Student: The target is the bacillithiol system protein YtxJ from Cytophagales: MSYPLNWKSLDTIEEFDRLVETSRDKPALIFKHRPSSPESTHALQTLEADWSISPENLDLYMVDVMKDKDVAEAVTDMAGVINEYPQVLLFADGVTMYDESREMISVKKIKLALKIINRTFKWMETRV

The starting binder is an antibody Fv: VH: QVQLVQSGAEVKKPGSSVKVSCKASGGIFSHDIIHWVRQAPGQGLEWMGEILPRFDIIDYNQRFKGRVTITADESTSTAYMELSSLRSEDTAVYYCARSDYGGEDDYLDIWGQGTLVTVSS VL: DIVMTQTPLSLSVTPGQPASISCRSSQSPLDIFGLIELHWYLQKPGQSPQLLIYEEKKRASGVPDRFSGSGSGTDFTLKISRVEAEDVGVYYCMQLELFPYTFGQGTKLEIK

This is the structural model for those sequences.
Amino acid sequence: MSYPLNWKSLDTIEEFDRLVETSRDKPALIFKHRPSSPESTHALQTLEADWSISPENLDLYMVDVMKDKDVAEAVTDMAGVINEYPQVLLFADGVTMYDESREMISVKKIKLALKIINRTFKWMETRV
Amino acid sequence: QVQLVQSGAEVKKPGSSVKVSCKASGGIFSHDIIHWVRQAPGQGLEWMGEILPRFDIIDYNQRFKGRVTITADESTSTAYMELSSLRSEDTAVYYCARSDYGGEDDYLDIWGQGTLVTVSS
Amino acid sequence: DIVMTQTPLSLSVTPGQPASISCRSSQSPLDIFGLIELHWYLQKPGQSPQLLIYEEKKRASGVPDRFSGSGSGTDFTLKISRVEAEDVGVYYCMQLELFPYTFGQGTKLEIK
Repeated sequence: MSYPLNWKSLDTIEEFDRLVETSRDKPALIFKHRPSSPESTHALQTLEADWSISPENLDLYMVDVMKDKDVAEAVTDMAGVINEYPQVLLFADGVTMYDESREMISVKKIKLALKIINRTFKWMETRV
Repeated sequence: QVQLVQSGAEVKKPGSSVKVSCKASGGIFSHDIIHWVRQAPGQGLEWMGEILPRFDIIDYNQRFKGRVTITADESTSTAYMELSSLRSEDTAVYYCARSDYGGEDDYLDIWGQGTLVTVSS
Repeated sequence: DIVMTQTPLSLSVTPGQPASISCRSSQSPLDIFGLIELHWYLQKPGQSPQLLIYEEKKRASGVPDRFSGSGSGTDFTLKISRVEAEDVGVYYCMQLELFPYTFGQGTKLEIK
């Protein structure tokens, strides 16, 4: 099934802090992108071509790693990973659930992480 | 190639605790989900909980009402399950099993050999 | 909890004959992406469970093609086209869609 992708720009540290807080209610994916890089553009195109995730299950954010270098570093510092591009990170409940770089970025792995997150959110909802 | 080796059988008194270990070899432990499943004598399988060590995700079956604690030590590639306030009905074989989360799968594809825990006075 | 109900609980089969095991779930184990989180395990006498079928119908590595899985909605079936002596043991279906993950009661397969 094909879904429209609506990337939101993540331009400031304050926006990243809010993303982490809102990830407590809905998972968020950050794509760290360098628009001038053919490798980064190709990875984004491949990810979008394979995309089969409904927007109700995941919010999408993009960081321009050259324009907003401080945001790109803050994201990877929180996740405890090396700052790379292209790179994706998946946040839920204030923590990182998935990260991959370059050719290892996989929609299938993102979907597996979302299945686990969804079970956790459903579990918390049914306990109340 | 991936193997899960569990600690040996234990005999426990009611009211005590048991901690079973599960050591992984031949894979990337931090990217696996380690599950705990028990089987009482002559009975079926019961899922107890899971841990994904890389992201500190831990989920429990509430049937155990906070008596189960699952932990992992990435430096030794070992997961642990501790069951407290033991009762005679906790006598069972305790299995660990893994899902290859790093390989994009969530089903339990590799199982440990099992650890018999006997609870008797 | 998703309740998994297996029938029959015990099955005695002449070697070379087919066997069929049913598993019914109290609600569909369909995940958020439309994939079925229904899996089959075999526990041979004195052994740990081993994966047989995953995602309703996919055979695990090394599993003979005489084993097949199928299903619709909440009803799932494991079939063995020709039972062999090494097939004895207890068969379990399992759902991984909703916590707590749950197994069926098991179906004991014996050779007559």

How does it sit?

Tutor: The structures and the effects of every swap are computed, not measured. Numbering runs sequentially along each chain.

Heavy-chain F55 lies against the target's T96–Y98 strand, and heavy-chain R54 forms a salt bridge with target D99. Heavy-chain Y101 spans that strand and a neighbouring helix. On the helix, target K115 and R119 pair with heavy-chain D106 and light-chain E37.

Student: Does heavy-chain R54K + light-chain D31Y bring about stronger binding than the start?

Tutor: No, predicted binding is about the same, so the start remains the running best. Both positions lose their salt bridges, to target D99 and K115 respectively. The pose shifts, and heavy-chain E50 gains a bridge to target R119, which may compensate.

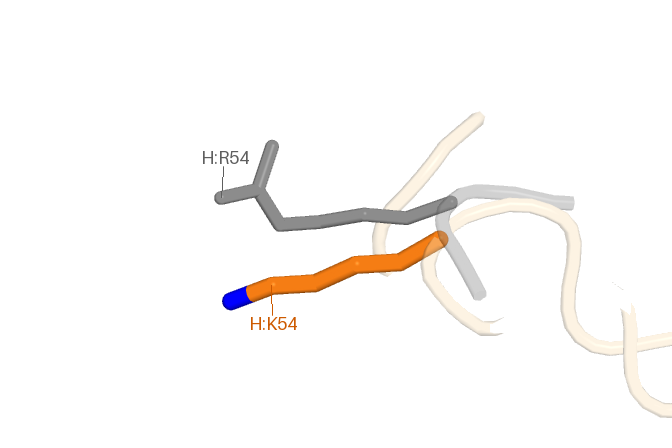
Heavy-chain R54K, with the old binder laid onto the new pose, the old side chain gray and the new orange; target residues, otherwise blue, are too distant to draw. Only one of the repeated predictions is pictured each time, with dashes for its possible hydrogen bonds; some don't hold up in repeat predictions, and the text doesn't count them.

Student: Is heavy-chain L52V likely to harm binding?

Tutor: No, it is predicted to help, and becomes the running best. Neither leucine nor the smaller valine at this CDR-H2 position touches the target steadily, so the contacts don't explain the gain.

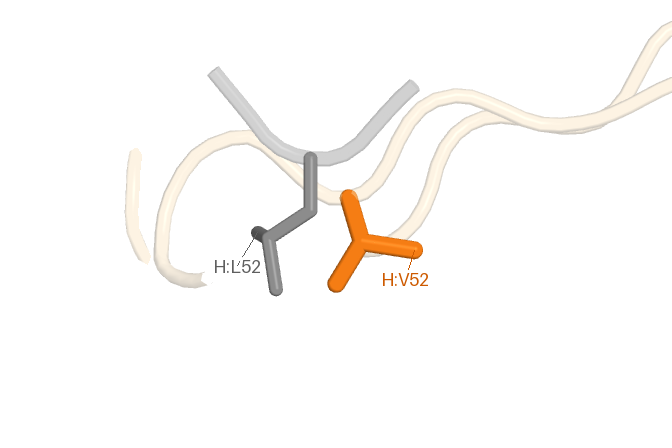
Heavy-chain L52V, with no target residue near enough to draw.

Student: Is binding impaired by heavy-chain R54K + light-chain I32Y + light-chain L96I?

Tutor: Yes, modelled binding is impaired, and the swaps are dropped. Heavy-chain position 54 trades a hydrogen bond to the backbone of target D99 for a salt bridge. Light-chain I32 rests on target L114 and N118, whereas the bulkier tyrosine meets M124 and R127. Light-chain position 96 keeps its backbone hydrogen bond to target R119. The displaced packing may be the cost, but no swap is isolated.

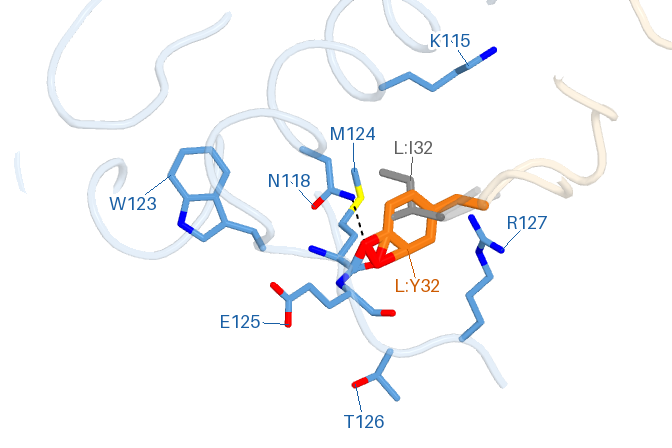
Light-chain I32Y with target K115, N118 and W123 through R127.

Student: Is complex formation favoured or disfavoured by heavy-chain G102Y + light-chain L35F?

Tutor: Favoured in the prediction, and both carry forward. The old residues only graze the target. Now heavy-chain Y102, in CDR-H3, lies against target Y98 and D99 and hydrogen-bonds to D99. Light-chain F35, in CDR-L1, covers target K108, K111, L112 and K115, where the lysines' long hydrocarbon stems offer a ring somewhere to rest. Both rings plausibly fill unused space, though their shares are unknown.

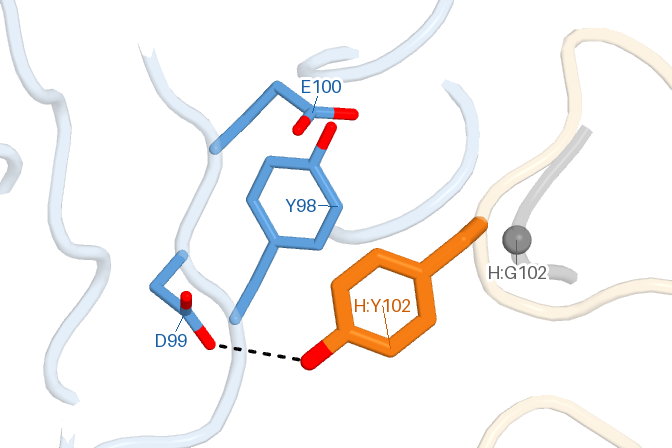
Heavy-chain G102Y with target Y98, D99 and E100, the old binder laid onto the new pose.

Student: Does the heavy-chain D105L variant enhance binding?

Tutor: No, it reduces predicted binding and is discarded. This CDR-H3 aspartate forms a salt bridge with target K108, while leucine finds no lasting contact. Light-chain E55 also loses its bridge to that lysine, suggesting that charge pairing matters here.

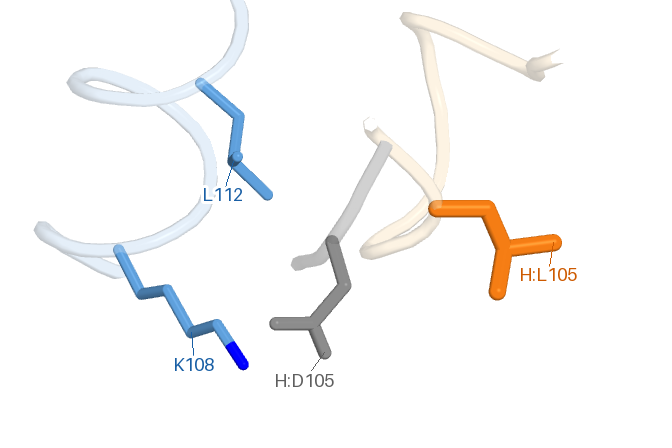
Heavy-chain D105L with target K108 and L112.

Student: Would ordering light-chain E37N + light-chain Y101F give me a better binder than I have now?

Tutor: Yes, a better one is expected, and it becomes the running best. Light-chain N37 hydrogen-bonds to target K115 in place of a salt bridge. Light-chain F101 still rests on target R119, without the hydroxyl's hydrogen bond. Meanwhile, heavy-chain F55 and I57 gain packing along the target strand. That improved seating may outweigh the lost polar interactions, but neither swap can be credited alone.

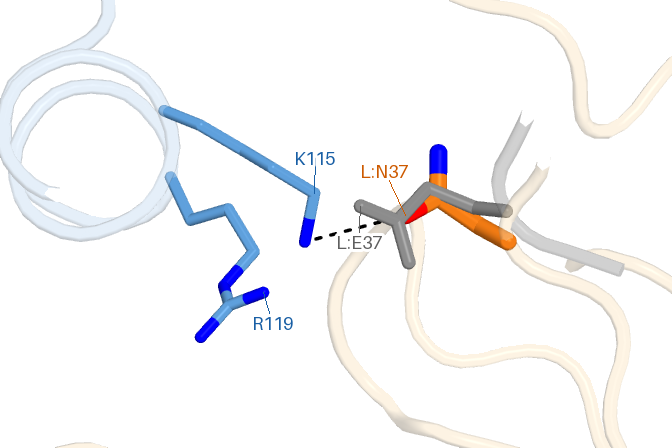
Light-chain E37N with target K115 and R119.

Student: Does light-chain Q27D + light-chain F99E bring about stronger binding than that of the running best?

Tutor: No, computed binding roughly matches, so neither is kept. Light-chain D27 turns packing against target R127 into a salt bridge, while light-chain E99 merely lies against target R119, as phenylalanine does. Heavy-chain E50 gains a bridge to R119, but light-chain L96 loses backbone hydrogen bonds to target K115 and R119. Gains and losses may cancel.

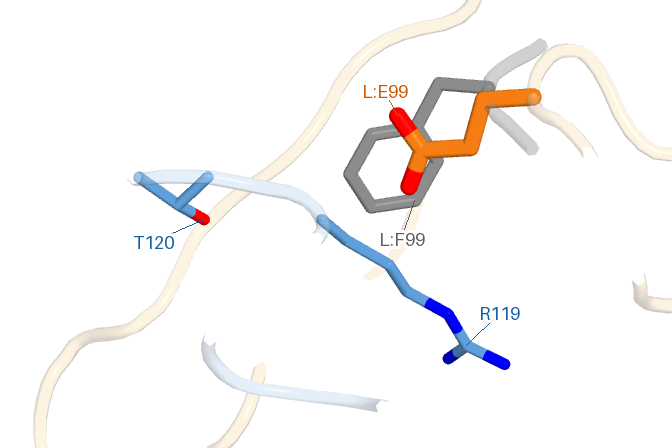
Light-chain F99E with target R119 and T120.

Student: Is light-chain Q27V + light-chain E97D likely to be harmful?

Tutor: No, it is predicted to be about neutral, and the running best stands. Valine touches target R127 as glutamine does, and either acid at light-chain position 97 only brushes target R119.

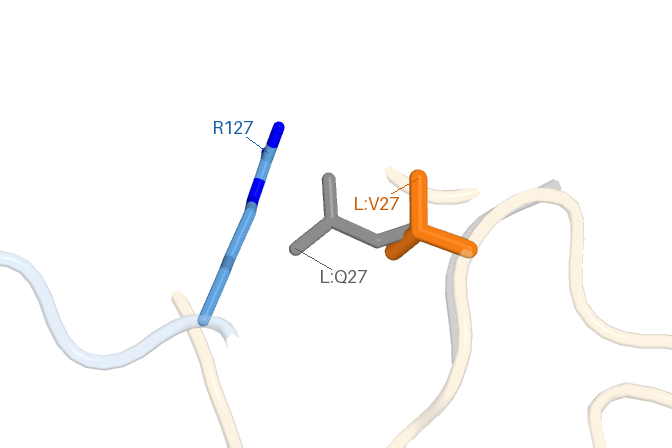
Light-chain Q27V with target R127.

Student: Is binding impaired by heavy-chain I33L + light-chain F33L + light-chain F99L?

Tutor: Not at all; modelled binding is enhanced, and all three are kept. Each leucine retains its predecessor's target partners: I116 for heavy-chain L33, R119 for light-chain L99, and K111, L114, K115 and M124 for light-chain L33, which adds a backbone hydrogen bond to K111. Heavy-chain E50 and D59 also engage target R119. The reshaped side chains may let the helix settle better, though this step doesn't separate their effects.

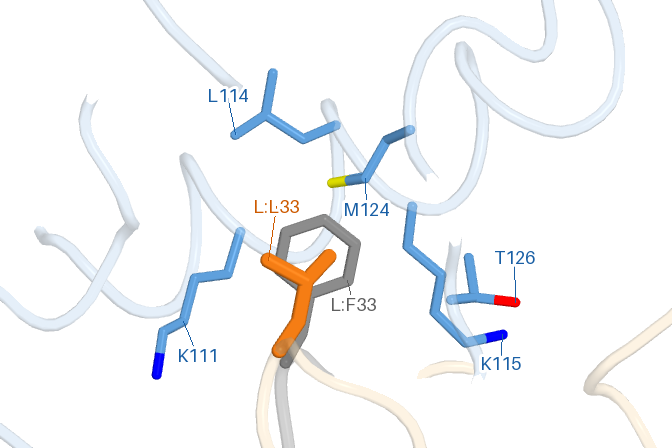
Light-chain F33L with target K111, L114, K115, M124 and T126.

Student: Is complex formation favoured or disfavoured by heavy-chain L33I + heavy-chain R54K + light-chain L99F?

Tutor: Disfavoured, by prediction, so the running best stays. The three positions keep their respective contacts with target I116, D99 and R119. Heavy-chain D59 slips off R119, while heavy-chain I57 gains target T120, so contacts explain little. Two swaps undo part of the previous step, hinting that one or both leucines matter, but the lysine could also be responsible.

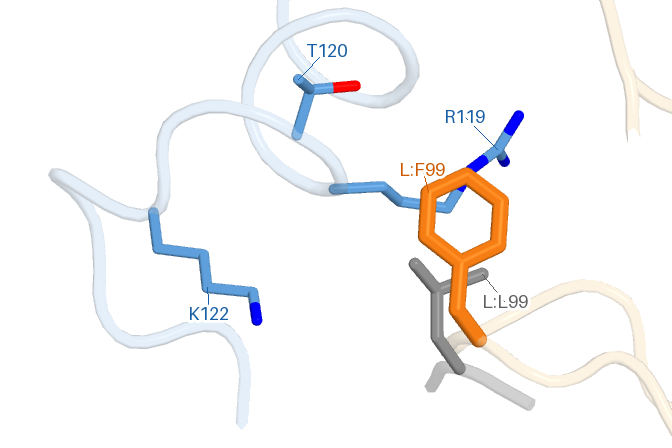
Light-chain L99F with target R119, T120 and K122.

Student: Does the light-chain D31I + light-chain F35P variant enhance binding?

Tutor: No, it reduces computed binding and is set aside. Light-chain F35 covers target K111, L112 and K115, whereas proline scarcely reaches K115. Isoleucine loosens light-chain position 31's contact with target T126, and heavy-chain D106 loses its bridge to target K115. Two new salt bridges appear elsewhere, yet apparently don't compensate. Losing the ring is a plausible cause, and proline may also constrain the loop.

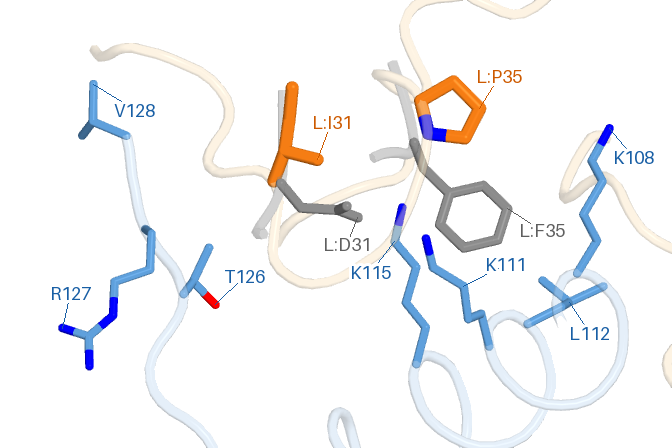
Light-chain F35P and D31I with target K108, K111, L112, K115 and T126 through V128.

Student: Would ordering heavy-chain Y102L give me a better binder?

Tutor: No, a far worse one is predicted, so tyrosine stays. Leucine still meets target Y98 but cannot supply the hydrogen bond to D99. Nearby, heavy-chain Y101 loses target Y98 and heavy-chain D106 loses target L112. This lone swap suggests that the ring and hydroxyl help seat CDR-H3 in a way that hydrophobic bulk alone cannot.

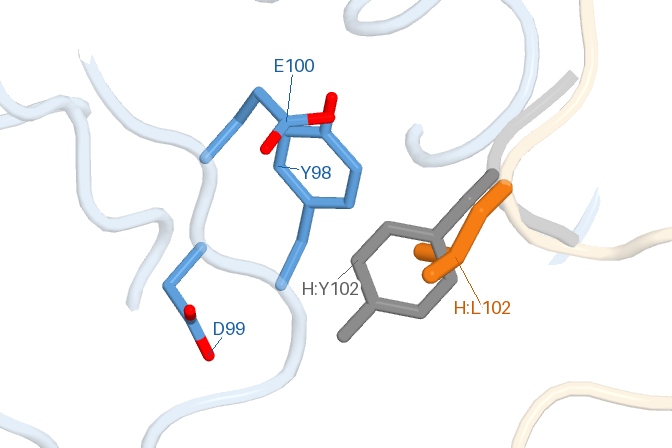
Heavy-chain Y102L with target Y98, D99 and E100.

Student: Does light-chain Q27Y bring about stronger binding than that of the running best?

Tutor: No, predicted binding is about level, and it isn't adopted. Glutamine now hardly reaches target R127, while tyrosine lies against it and adds a hydrogen bond. That arginine sits near the chain's end, where mobility may make extra contacts worth little.

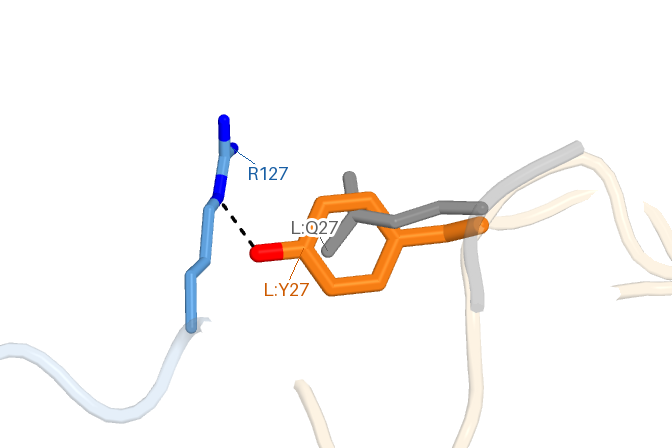
Light-chain Q27Y with target R127.

Student: Is light-chain I32Y + light-chain N37D + light-chain E97D likely to be harmful?

Tutor: Yes, it is predicted to harm binding, and none is kept. Light-chain I32 holds the target's tail at M124, T126 and V128, with a backbone-to-backbone hydrogen bond to T126. Tyrosine gives these up for target N57 and N118. Light-chain D37 makes a salt bridge of the hydrogen bond to target K115, and light-chain position 97 loses a faint touch on target T126. Both steps containing light-chain I32Y fare worse, making it a suspect, though it never appears alone.

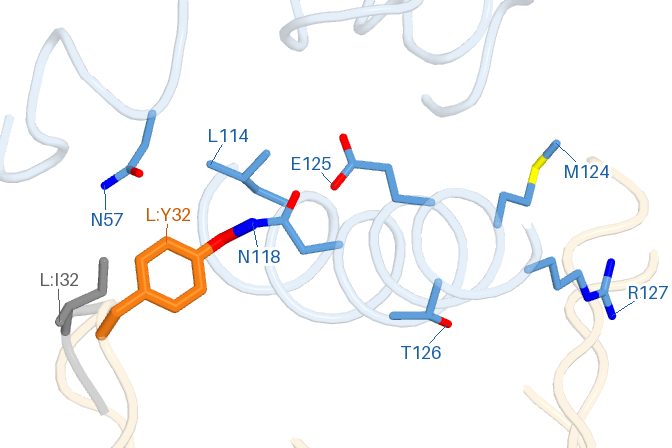
Light-chain I32Y with target N57, L114, N118 and M124 through R127.

Student: Which design is best overall?

Tutor: The one carrying heavy-chain I33L + L52V + G102Y and light-chain F33L + L35F + E37N + F99L + Y101F. It is predicted to bind far better than the start, with a confidently modelled interface.

Its sequence is: VH: QVQLVQSGAEVKKPGSSVKVSCKASGGIFSHDLIHWVRQAPGQGLEWMGEIVPRFDIIDYNQRFKGRVTITADESTSTAYMELSSLRSEDTAVYYCARSDYYGEDDYLDIWGQGTLVTVSS VL: DIVMTQTPLSLSVTPGQPASISCRSSQSPLDILGFINLHWYLQKPGQSPQLLIYEEKKRASGVPDRFSGSGSGTDFTLKISRVEAEDVGVYYCMQLELLPFTFGQGTKLEIK

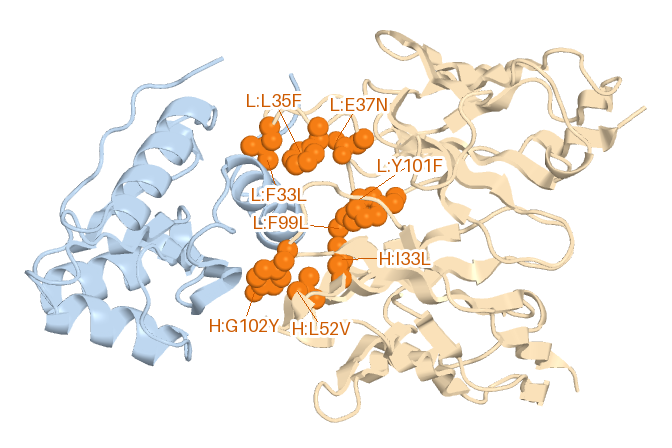
The final complex, with the target pale blue, the binder pale orange and side chains that differ from the start as orange spheres.

Student: What does this target want from a binder?

Tutor: Along the target's T96–D99 stretch, the predictions favour aromatics at heavy-chain positions 55, 101 and 102. The clearest evidence is for Y102, which both packs and hydrogen-bonds.

On the basic helix, they favour well-placed acids: heavy-chain D105 for target K108 and, judging by contacts, heavy-chain D106 and E50 around target K115 and R119. Beside these, grouped swaps favour light-chain F35, F101 and neutral N37, with leucines at heavy-chain 33 and light-chain 33 and 99. Light-chain I32 suits the target's tail, and heavy-chain V52 helps without steady contact.

They argue against leucine at heavy-chain 102 or 105 and, less certainly, proline at light-chain 35 or tyrosine at light-chain 32. An added salt bridge or hydrogen bond to target R127 brings no clear predicted gain.